Target, a PIN domain-containing protein from Bacteroidota: MAKGYLIDTSAVIKYLNGTFPEKSLERLDRILDKESIVSFITEIELQVWNPPNAQDIEIYLQFIMGSTVLGIEESIIQETIRIRKNYNLKLPDALIAATAMVYKLTLVADNDKDFLRVPSLKYLNPKEV

Starting nanobody: EVQLVESGGGLVQPGGSLRLSCAASGFTFKGFVMSWVRQAPGKGLEWIGRITRSGRTFYNPSLKSLVTISRDNSKNTLYLQMNSLRAEDTATYYCATYSGDSEFGYMAYWGQGTTVTVSS

Folding the sequences together gives this model.
């Protein structure tokens, strides 16, 4: 049983902007009311991305400051290598997946194409409810 | 038809407080992330803050100590509480939301605004 959820970058953005379907947002409300956990990759990606509304950058920073940010560690590096070799995910996605697996979290993301290819990854797409 | 109608503006003295309301109709208010924005005379738009559907708030750091955003989903109403008002808070205040069909779009729905004047 997963202990919690790791929220991928695009899912954070869509949640904060309200651009998921209503039932998806209801699921994310329940998850994030308890705790928001993200990877250091998401911390980076939210600050690198140039949103159309410049004020969104400040919103992302405040979200990160209120979140648990899981950093890089040797076990994540090793799991990333395995995922890259076996399933050909791009490095940011492989790092996020590896973080979820090492911490035994369910990954919440909107990228079935890549994440369903990782068979041991617990994965939840908010749109698939 | 989506409608956002701000109210509660008016003349206040420096140091005073004011609570603005934004009444929403024509959409499922509880499903939307809402924002407050203001525009002082002759100035550009200044973001005040955002509130998620569940009530989590994010603020412009320069305004954080002066404002509180809340919502009442049962009344389809967004609120802005402003305290310790100064002349520089004189502006037209707007509520706004993103379009549900725009992943990366700008805020698509705006109210007409309500004017706050802070003056002796």

The site was largely helical. In the starting complex, the binder's CDR2 covered target Leu16, Ile59 and Phe63 and reached acidic Asp29 and Asp56, while CDR3 met target Lys14, Asn17, Trp49 and Asn53. All structures and binding effects described here were computed, not measured. Numbering is sequential along each chain rather than by an antibody scheme, and every replacement was in the binder.

The first mutant combined p.Arg53Thr and p.Phe104Tyr. Arg53 had lain against target Leu25 and Glu26 and formed a salt bridge with Asp29, while Phe104 rested on target Trp49. The mutant showed improved predicted binding and became the current lead. Thr53 made little contact, but Tyr104 added target Ile13, Pro52 and a backbone hydrogen bond to Asn17. Binder Lys30 also paired with target Glu22, and binder Ser54 bonded to target Asp29. The broader packing may have helped, though neither replacement was isolated.

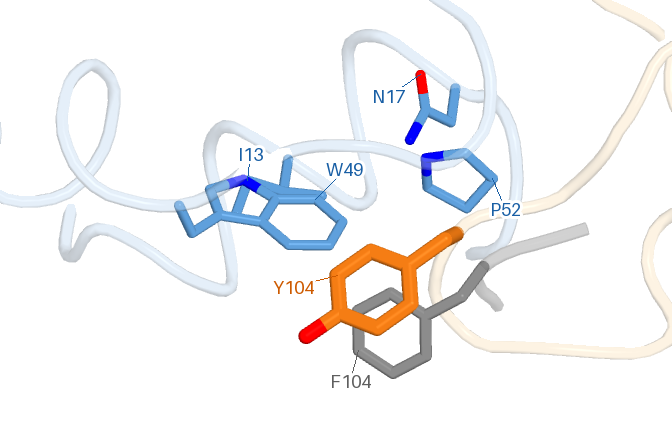
Position 104 is shown for p.Phe104Tyr, old side chain gray and new orange, with target Ile13, Asn17, Trp49 and Pro52 in blue. In every panel, a dashed line is a polar contact in that particular model; the discussion ignores those that don't recur across predictions.

Next came p.Thr53Asn, p.Tyr59Asn and p.Ser102Asp. Thr53 had grazed target Leu25 and Asp29, Ser102 had grazed target Thr19, and Tyr59 had a backbone hydrogen bond to target Gln62. The predicted outcome was a steep decline. No reliable complex emerged, leaving the cause unresolved.

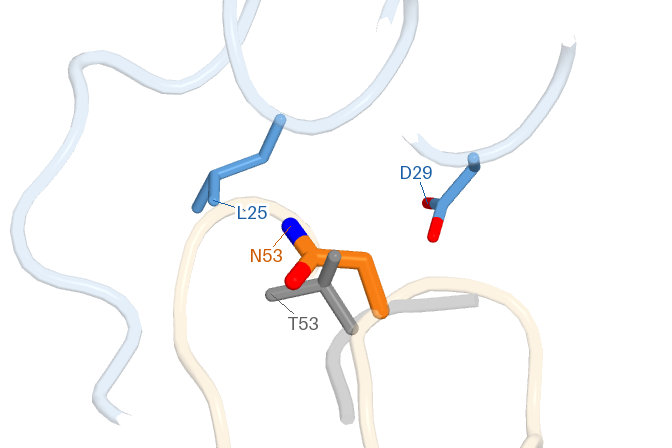
The p.Thr53Asn site is shown with target Leu25 and Asp29.

Under p.Thr28Ser, at a CDR1 residue that had brushed target Glu22, the modelled interaction was essentially unaffected, and the current lead stayed. Serine made no lasting contact, suggesting that threonine's methyl group contributed little.

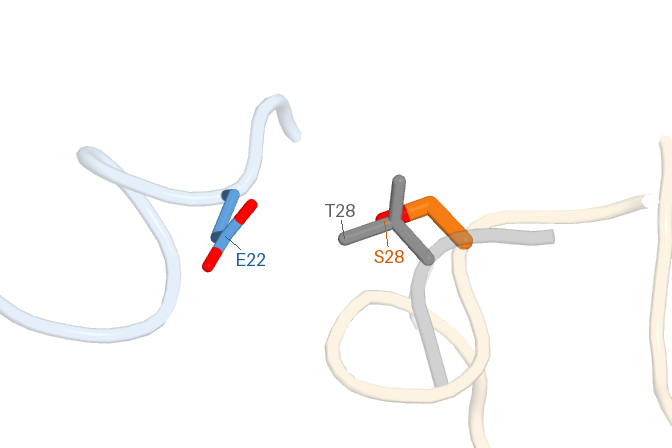
The p.Thr28Ser site is shown beside target Glu22.

The replacements p.Gly31Met, p.Tyr59Thr and p.Gly105Thr involved, respectively, a faint contact with target Leu25 and backbone hydrogen bonds to target Gln62 and Asn53. Predicted binding strength shrank sharply, and the binder could not be placed with confidence. Either glycine may have provided necessary room or flexibility.

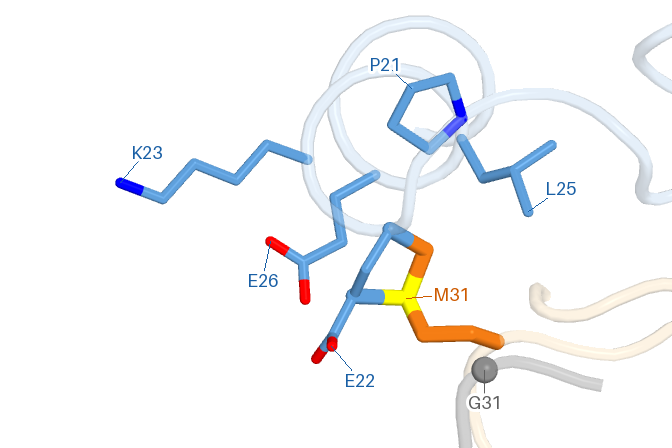
The p.Gly31Met site is shown near target Glu22, Leu25 and Glu26.

Another mutant carried p.Phe58Tyr, p.Tyr98His and p.Tyr104Arg. Phe58 had covered target Leu16, Ile59 and Gln62; Tyr98 had met target Asn53 and Gln55; Tyr104 had covered target Ile13, Trp49 and Pro52. With these changes, the predicted interaction was severely undermined, and no dependable pose remained. Adding polarity and charge against hydrophobic surfaces was a plausible cause.

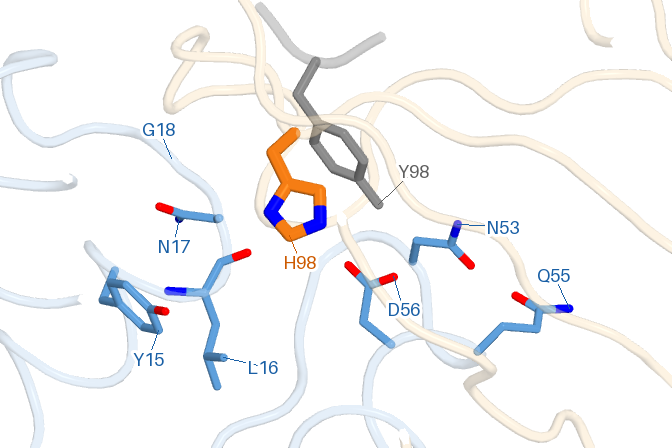
The p.Tyr98His site is shown with target Asn17, Asn53, Gln55 and Asp56.

The set p.Arg50Ile, p.Thr52Val and p.Met107Leu followed. Arg50 had formed a salt bridge with target Asp56, bonded to Leu16 and Asn17, and touched Ile59. Thr52 had rested on target Tyr15, and Met107 had skimmed target Asn53 and Gln55. This mutant showed reduced predicted binding. The binder shifted, with Ile50 retaining only target Ile59, Val52 staying on Tyr15 and Leu107 gaining a backbone bond to Asp56. Losing arginine's polar network probably outweighed the new contacts.

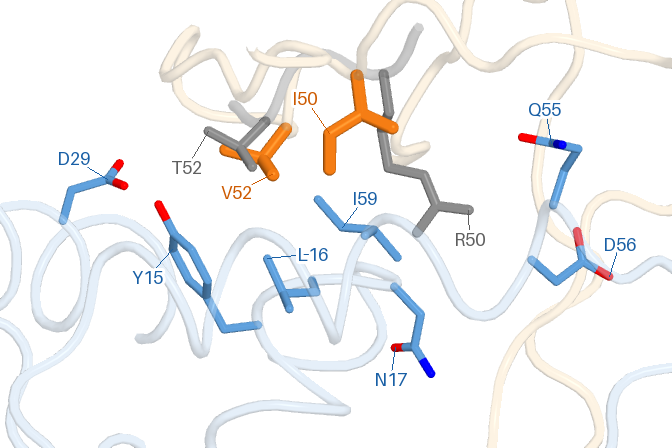
The p.Arg50Ile and p.Thr52Val sites are shown with target Tyr15, Asn17, Asp56 and Ile59.

The binder then received p.Arg56Leu, p.Tyr104His and p.Tyr106His. Arg56 had bonded to the backbone of target Leu32, Tyr104 had covered the target's Trp49 patch, and Tyr106 had grazed target Asn53. The computed outcome was a large decline. Without a credible pose, a lost hydrogen bond and a smaller ring at 104 were only candidate explanations.

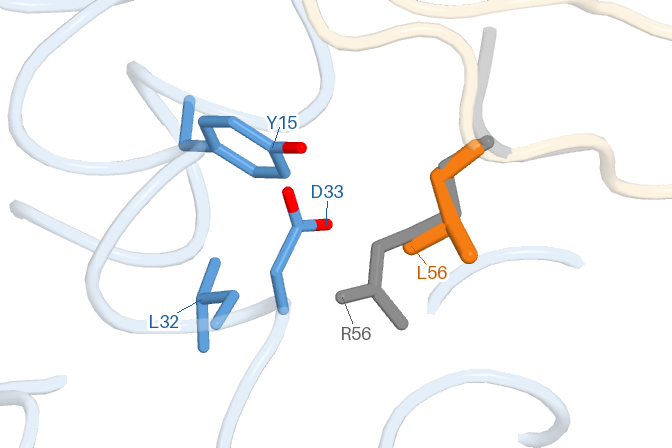
The p.Arg56Leu site is overlaid on the earlier pose, near target Tyr15, Leu32 and Asp33.

The single replacement p.Ser54Gly removed a side chain that had touched and hydrogen-bonded to target Asp29. Under this mutant, the modelled interaction was favoured, and it became the current lead. Gly54 bonded to Asp29 through its backbone, although binder Tyr104 lost target Ile13. Glycine may have let the CDR2 turn fit more comfortably against the helix.

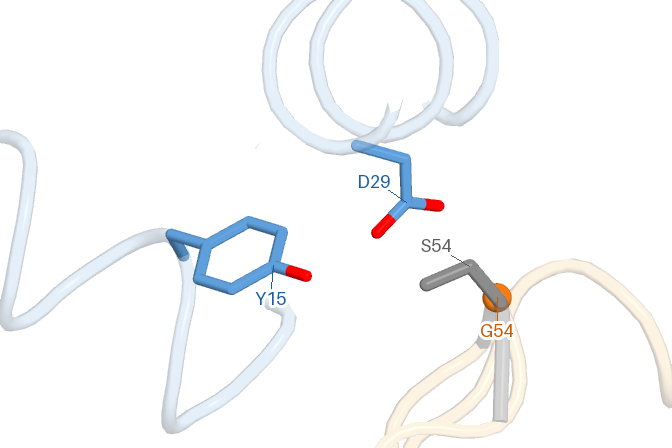
The p.Ser54Gly site is shown with target Tyr15 and Asp29.

The replacements p.Thr28Tyr, p.Thr53Asn and p.Tyr106Ser changed residues in light contact with target Glu22, Leu25 and Asp29, and Asn53, respectively. Predicted binding strength shrank greatly, with no trustworthy pose. Those faint contacts did not explain the loss, though both mutants carrying p.Thr53Asn had now fared badly.

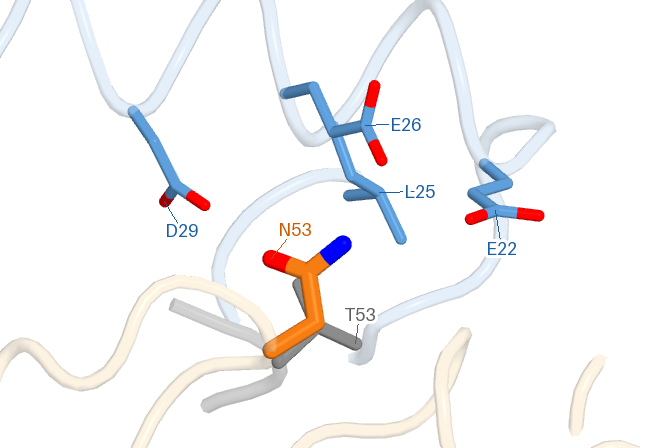
The p.Thr53Asn site is shown with target Glu22, Leu25, Glu26 and Asp29.

The pair p.Gly54Tyr and p.Tyr59Ala altered residues with backbone bonds to target Asp29 and Gln62. Due to these replacements, the computed interaction was badly undermined, and placement became uncertain. Crowding at 54 or loss of a supporting ring at 59 could have been responsible.

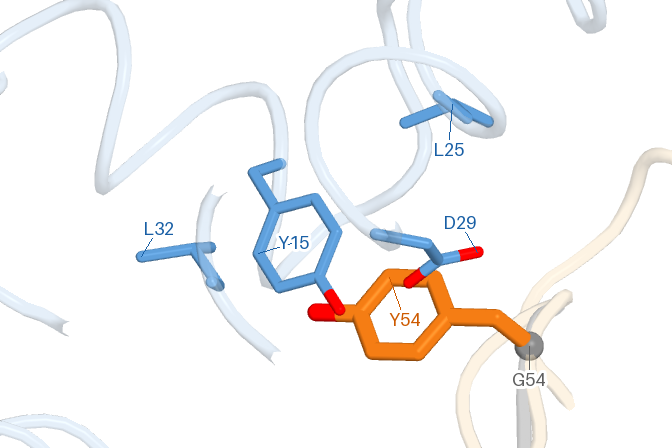
The p.Gly54Tyr site is overlaid on the earlier pose, near target Tyr15, Asp29 and Leu32.

On its own, p.Gly54Asn changed the same glycine, backbone-bonded to target Asp29. The mutant showed greatly reduced predicted binding and no reliable pose. Since serine had been tolerated and glycine preferred, this turn probably accommodated only very small residues.

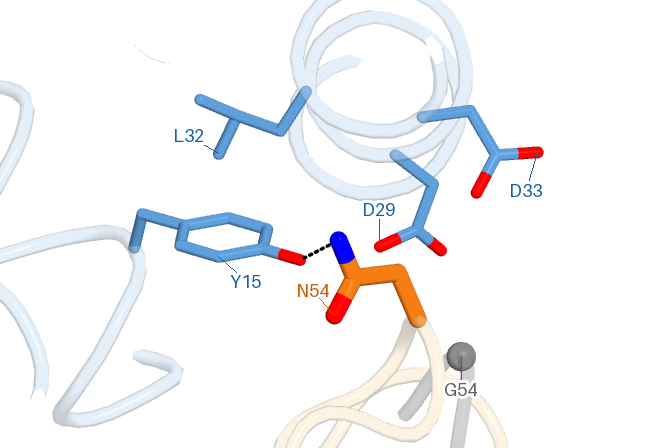
The p.Gly54Asn site is shown with target Tyr15, Asp29, Leu32 and Asp33.

The next mutant joined p.Tyr98Phe and p.Ser102Gly. In the current lead, Tyr98 lay against target Asn17 and hydrogen-bonded to Asn53 and Asp56, while Ser102 brushed target Thr19. The predicted outcome was a severe decline, with no convincing complex. Loss of the tyrosine hydroxyl was a likely cause, though it was not tested alone.

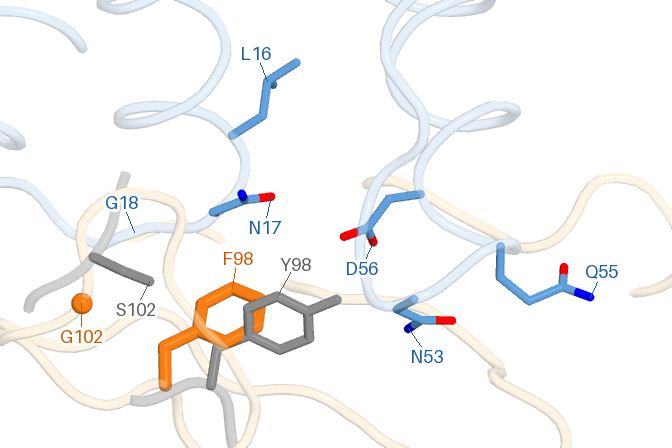
The p.Tyr98Phe and p.Ser102Gly sites are shown with target Asn17, Asn53 and Asp56.

Under p.Thr53Ile, where threonine had only skimmed target Leu25 and Asp29, the modelled interaction was strongly disfavoured. No dependable pose was found. The longer arginine had fitted here at the start, so a branched, wholly nonpolar group beside target Asp29 seemed a likelier problem than size alone.

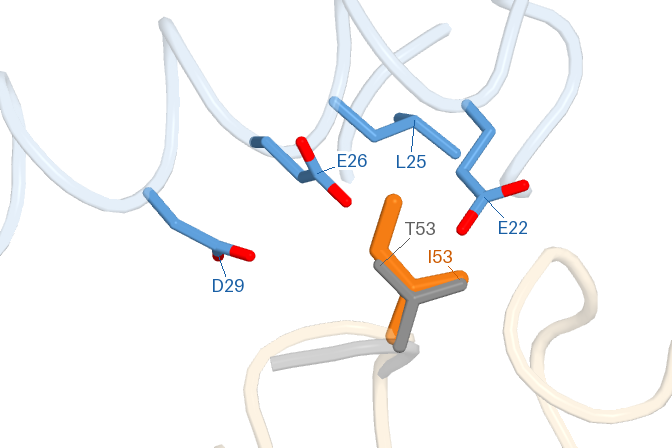
The p.Thr53Ile site is overlaid on the earlier pose, near target Leu25, Glu26 and Asp29.

Another mutant combined p.Thr28Ser, p.Tyr59Phe and p.Ser102Gly. Thr28 and Ser102 had grazed target Glu22 and Thr19, and Tyr59 had its backbone bond to target Gln62. Predicted binding strength grew greatly, making this the current lead. Ser28 hydrogen-bonded to Glu22, Gly102 made a backbone bond to Thr19, and Phe59 kept the Gln62 bond. Binder Lys30 gained target Glu26, Arg50 gained Gln55, and Thr53 settled against Leu25, while binder Arg50 and Tyr104 lost their bonds to target Asn17. Glycine may have let CDR3 sit closer, but no replacement could take sole credit, and p.Thr28Ser alone had earlier been neutral.

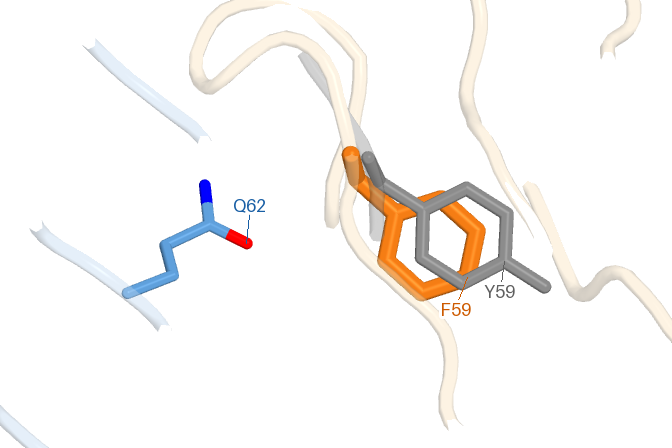
The p.Tyr59Phe site is shown beside target Gln62.

The pair p.Thr52Ile and p.Arg56Gln changed residues that had rested on target Tyr15 and bonded to the target Leu32 backbone. The predicted interaction was largely undisturbed, and the current lead stayed. Ile52 touched both Tyr15 and Leu16 of the target, whereas Gln56 merely brushed target Phe63. Extra packing may have offset the lost bond.

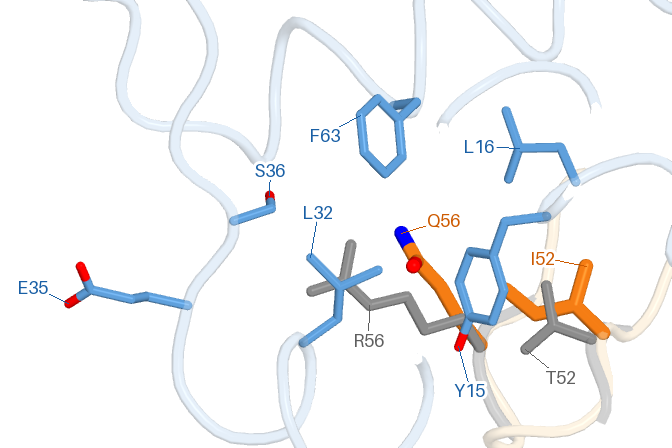
The p.Thr52Ile and p.Arg56Gln sites are shown with target Tyr15, Leu16, Leu32 and Phe63.

Then came p.Tyr98Phe, p.Tyr104Phe and p.Met107Leu. Tyr98 had bonded to target Asn53 and Asp56, Tyr104 had covered target Trp49 and Pro52, and Met107 had grazed target Gln55. The mutant showed reduced predicted binding. Phe104 kept its packing and added target Ile13, Leu107 had no stable partner, and Phe98 lost both hydrogen bonds, again suggesting that the hydroxyl at 98 mattered. Binder Glu103 also lost its bond to target Ser10.

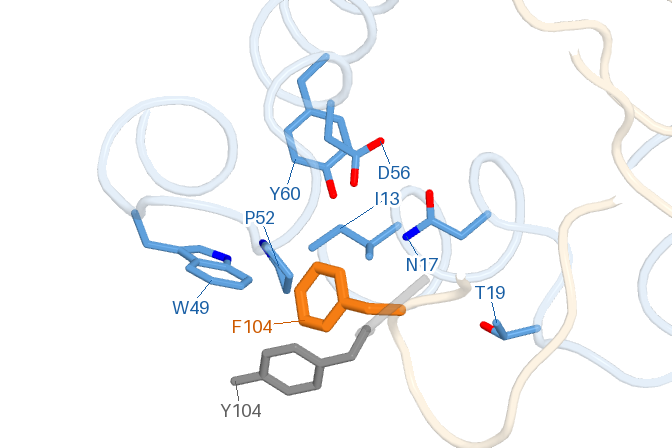
The p.Tyr104Phe site is shown with target Ile13, Trp49 and Pro52.

The binder also received p.Tyr98Ala, p.Asp101Tyr and p.Gly102Ala. Tyr98 had engaged target Asn17, Asn53 and Asp56; Asp101 had brushed target Thr19, to which Gly102 made a backbone bond. The computed outcome was a steep decline, with no credible pose. Removing the tyrosine or crowding the CDR3 turn could each have contributed.

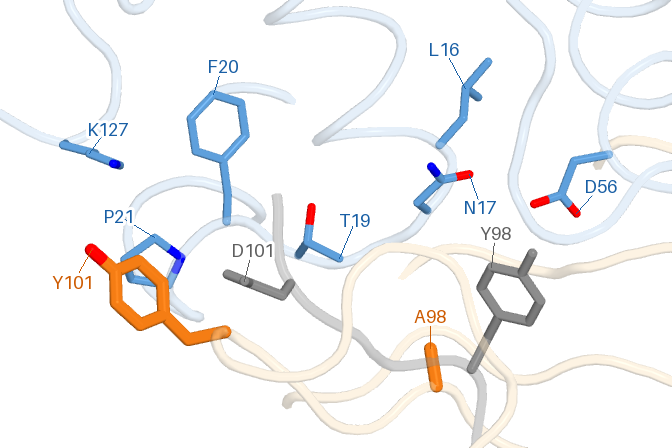
The p.Tyr98Ala and p.Asp101Tyr sites are shown with target Asn17, Thr19 and Asp56.

The best design overall carried p.Thr28Ser, p.Arg53Thr, p.Ser54Gly, p.Tyr59Phe, p.Ser102Gly and p.Phe104Tyr. It was predicted to bind far better than the start, with a confidently modelled interface.

Final nanobody: EVQLVESGGGLVQPGGSLRLSCAASGFSFKGFVMSWVRQAPGKGLEWIGRITTGGRTFFNPSLKSLVTISRDNSKNTLYLQMNSLRAEDTATYYCATYSGDGEYGYMAYWGQGTTVTVSS

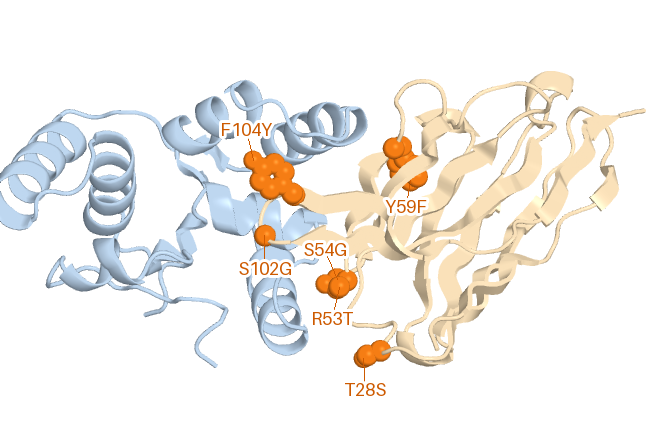
The whole final complex is shown with the target pale blue, the binder pale orange and side chains differing from the start as orange spheres.

The predictions favoured a binder with aromatic packing bordered by polar contacts. Binder Trp47 and Phe58 covered the helical surface around target Ile59, and an aromatic ring at 104 covered target Trp49 and Pro52. Binder Arg50 and Tyr98 supplied a positive charge and a hydroxyl to target Asp56, while binder Ser28 and Lys30 met the acidic edge formed by target Glu22 and Glu26. Close approaches suited small residues: polar Thr53 and Gly54 beside target Asp29, and possibly Gly102 beside target Thr19. Binder positions 52 and 56 tolerated a paired change.

The clearest things to avoid in the binder were isoleucine at 53 and asparagine at 54, each tested alone. Mutants that lost Arg50 or Tyr98, removed the ring at 59, or placed histidine or arginine at 104 were also predicted to bind worse, though always alongside other replacements.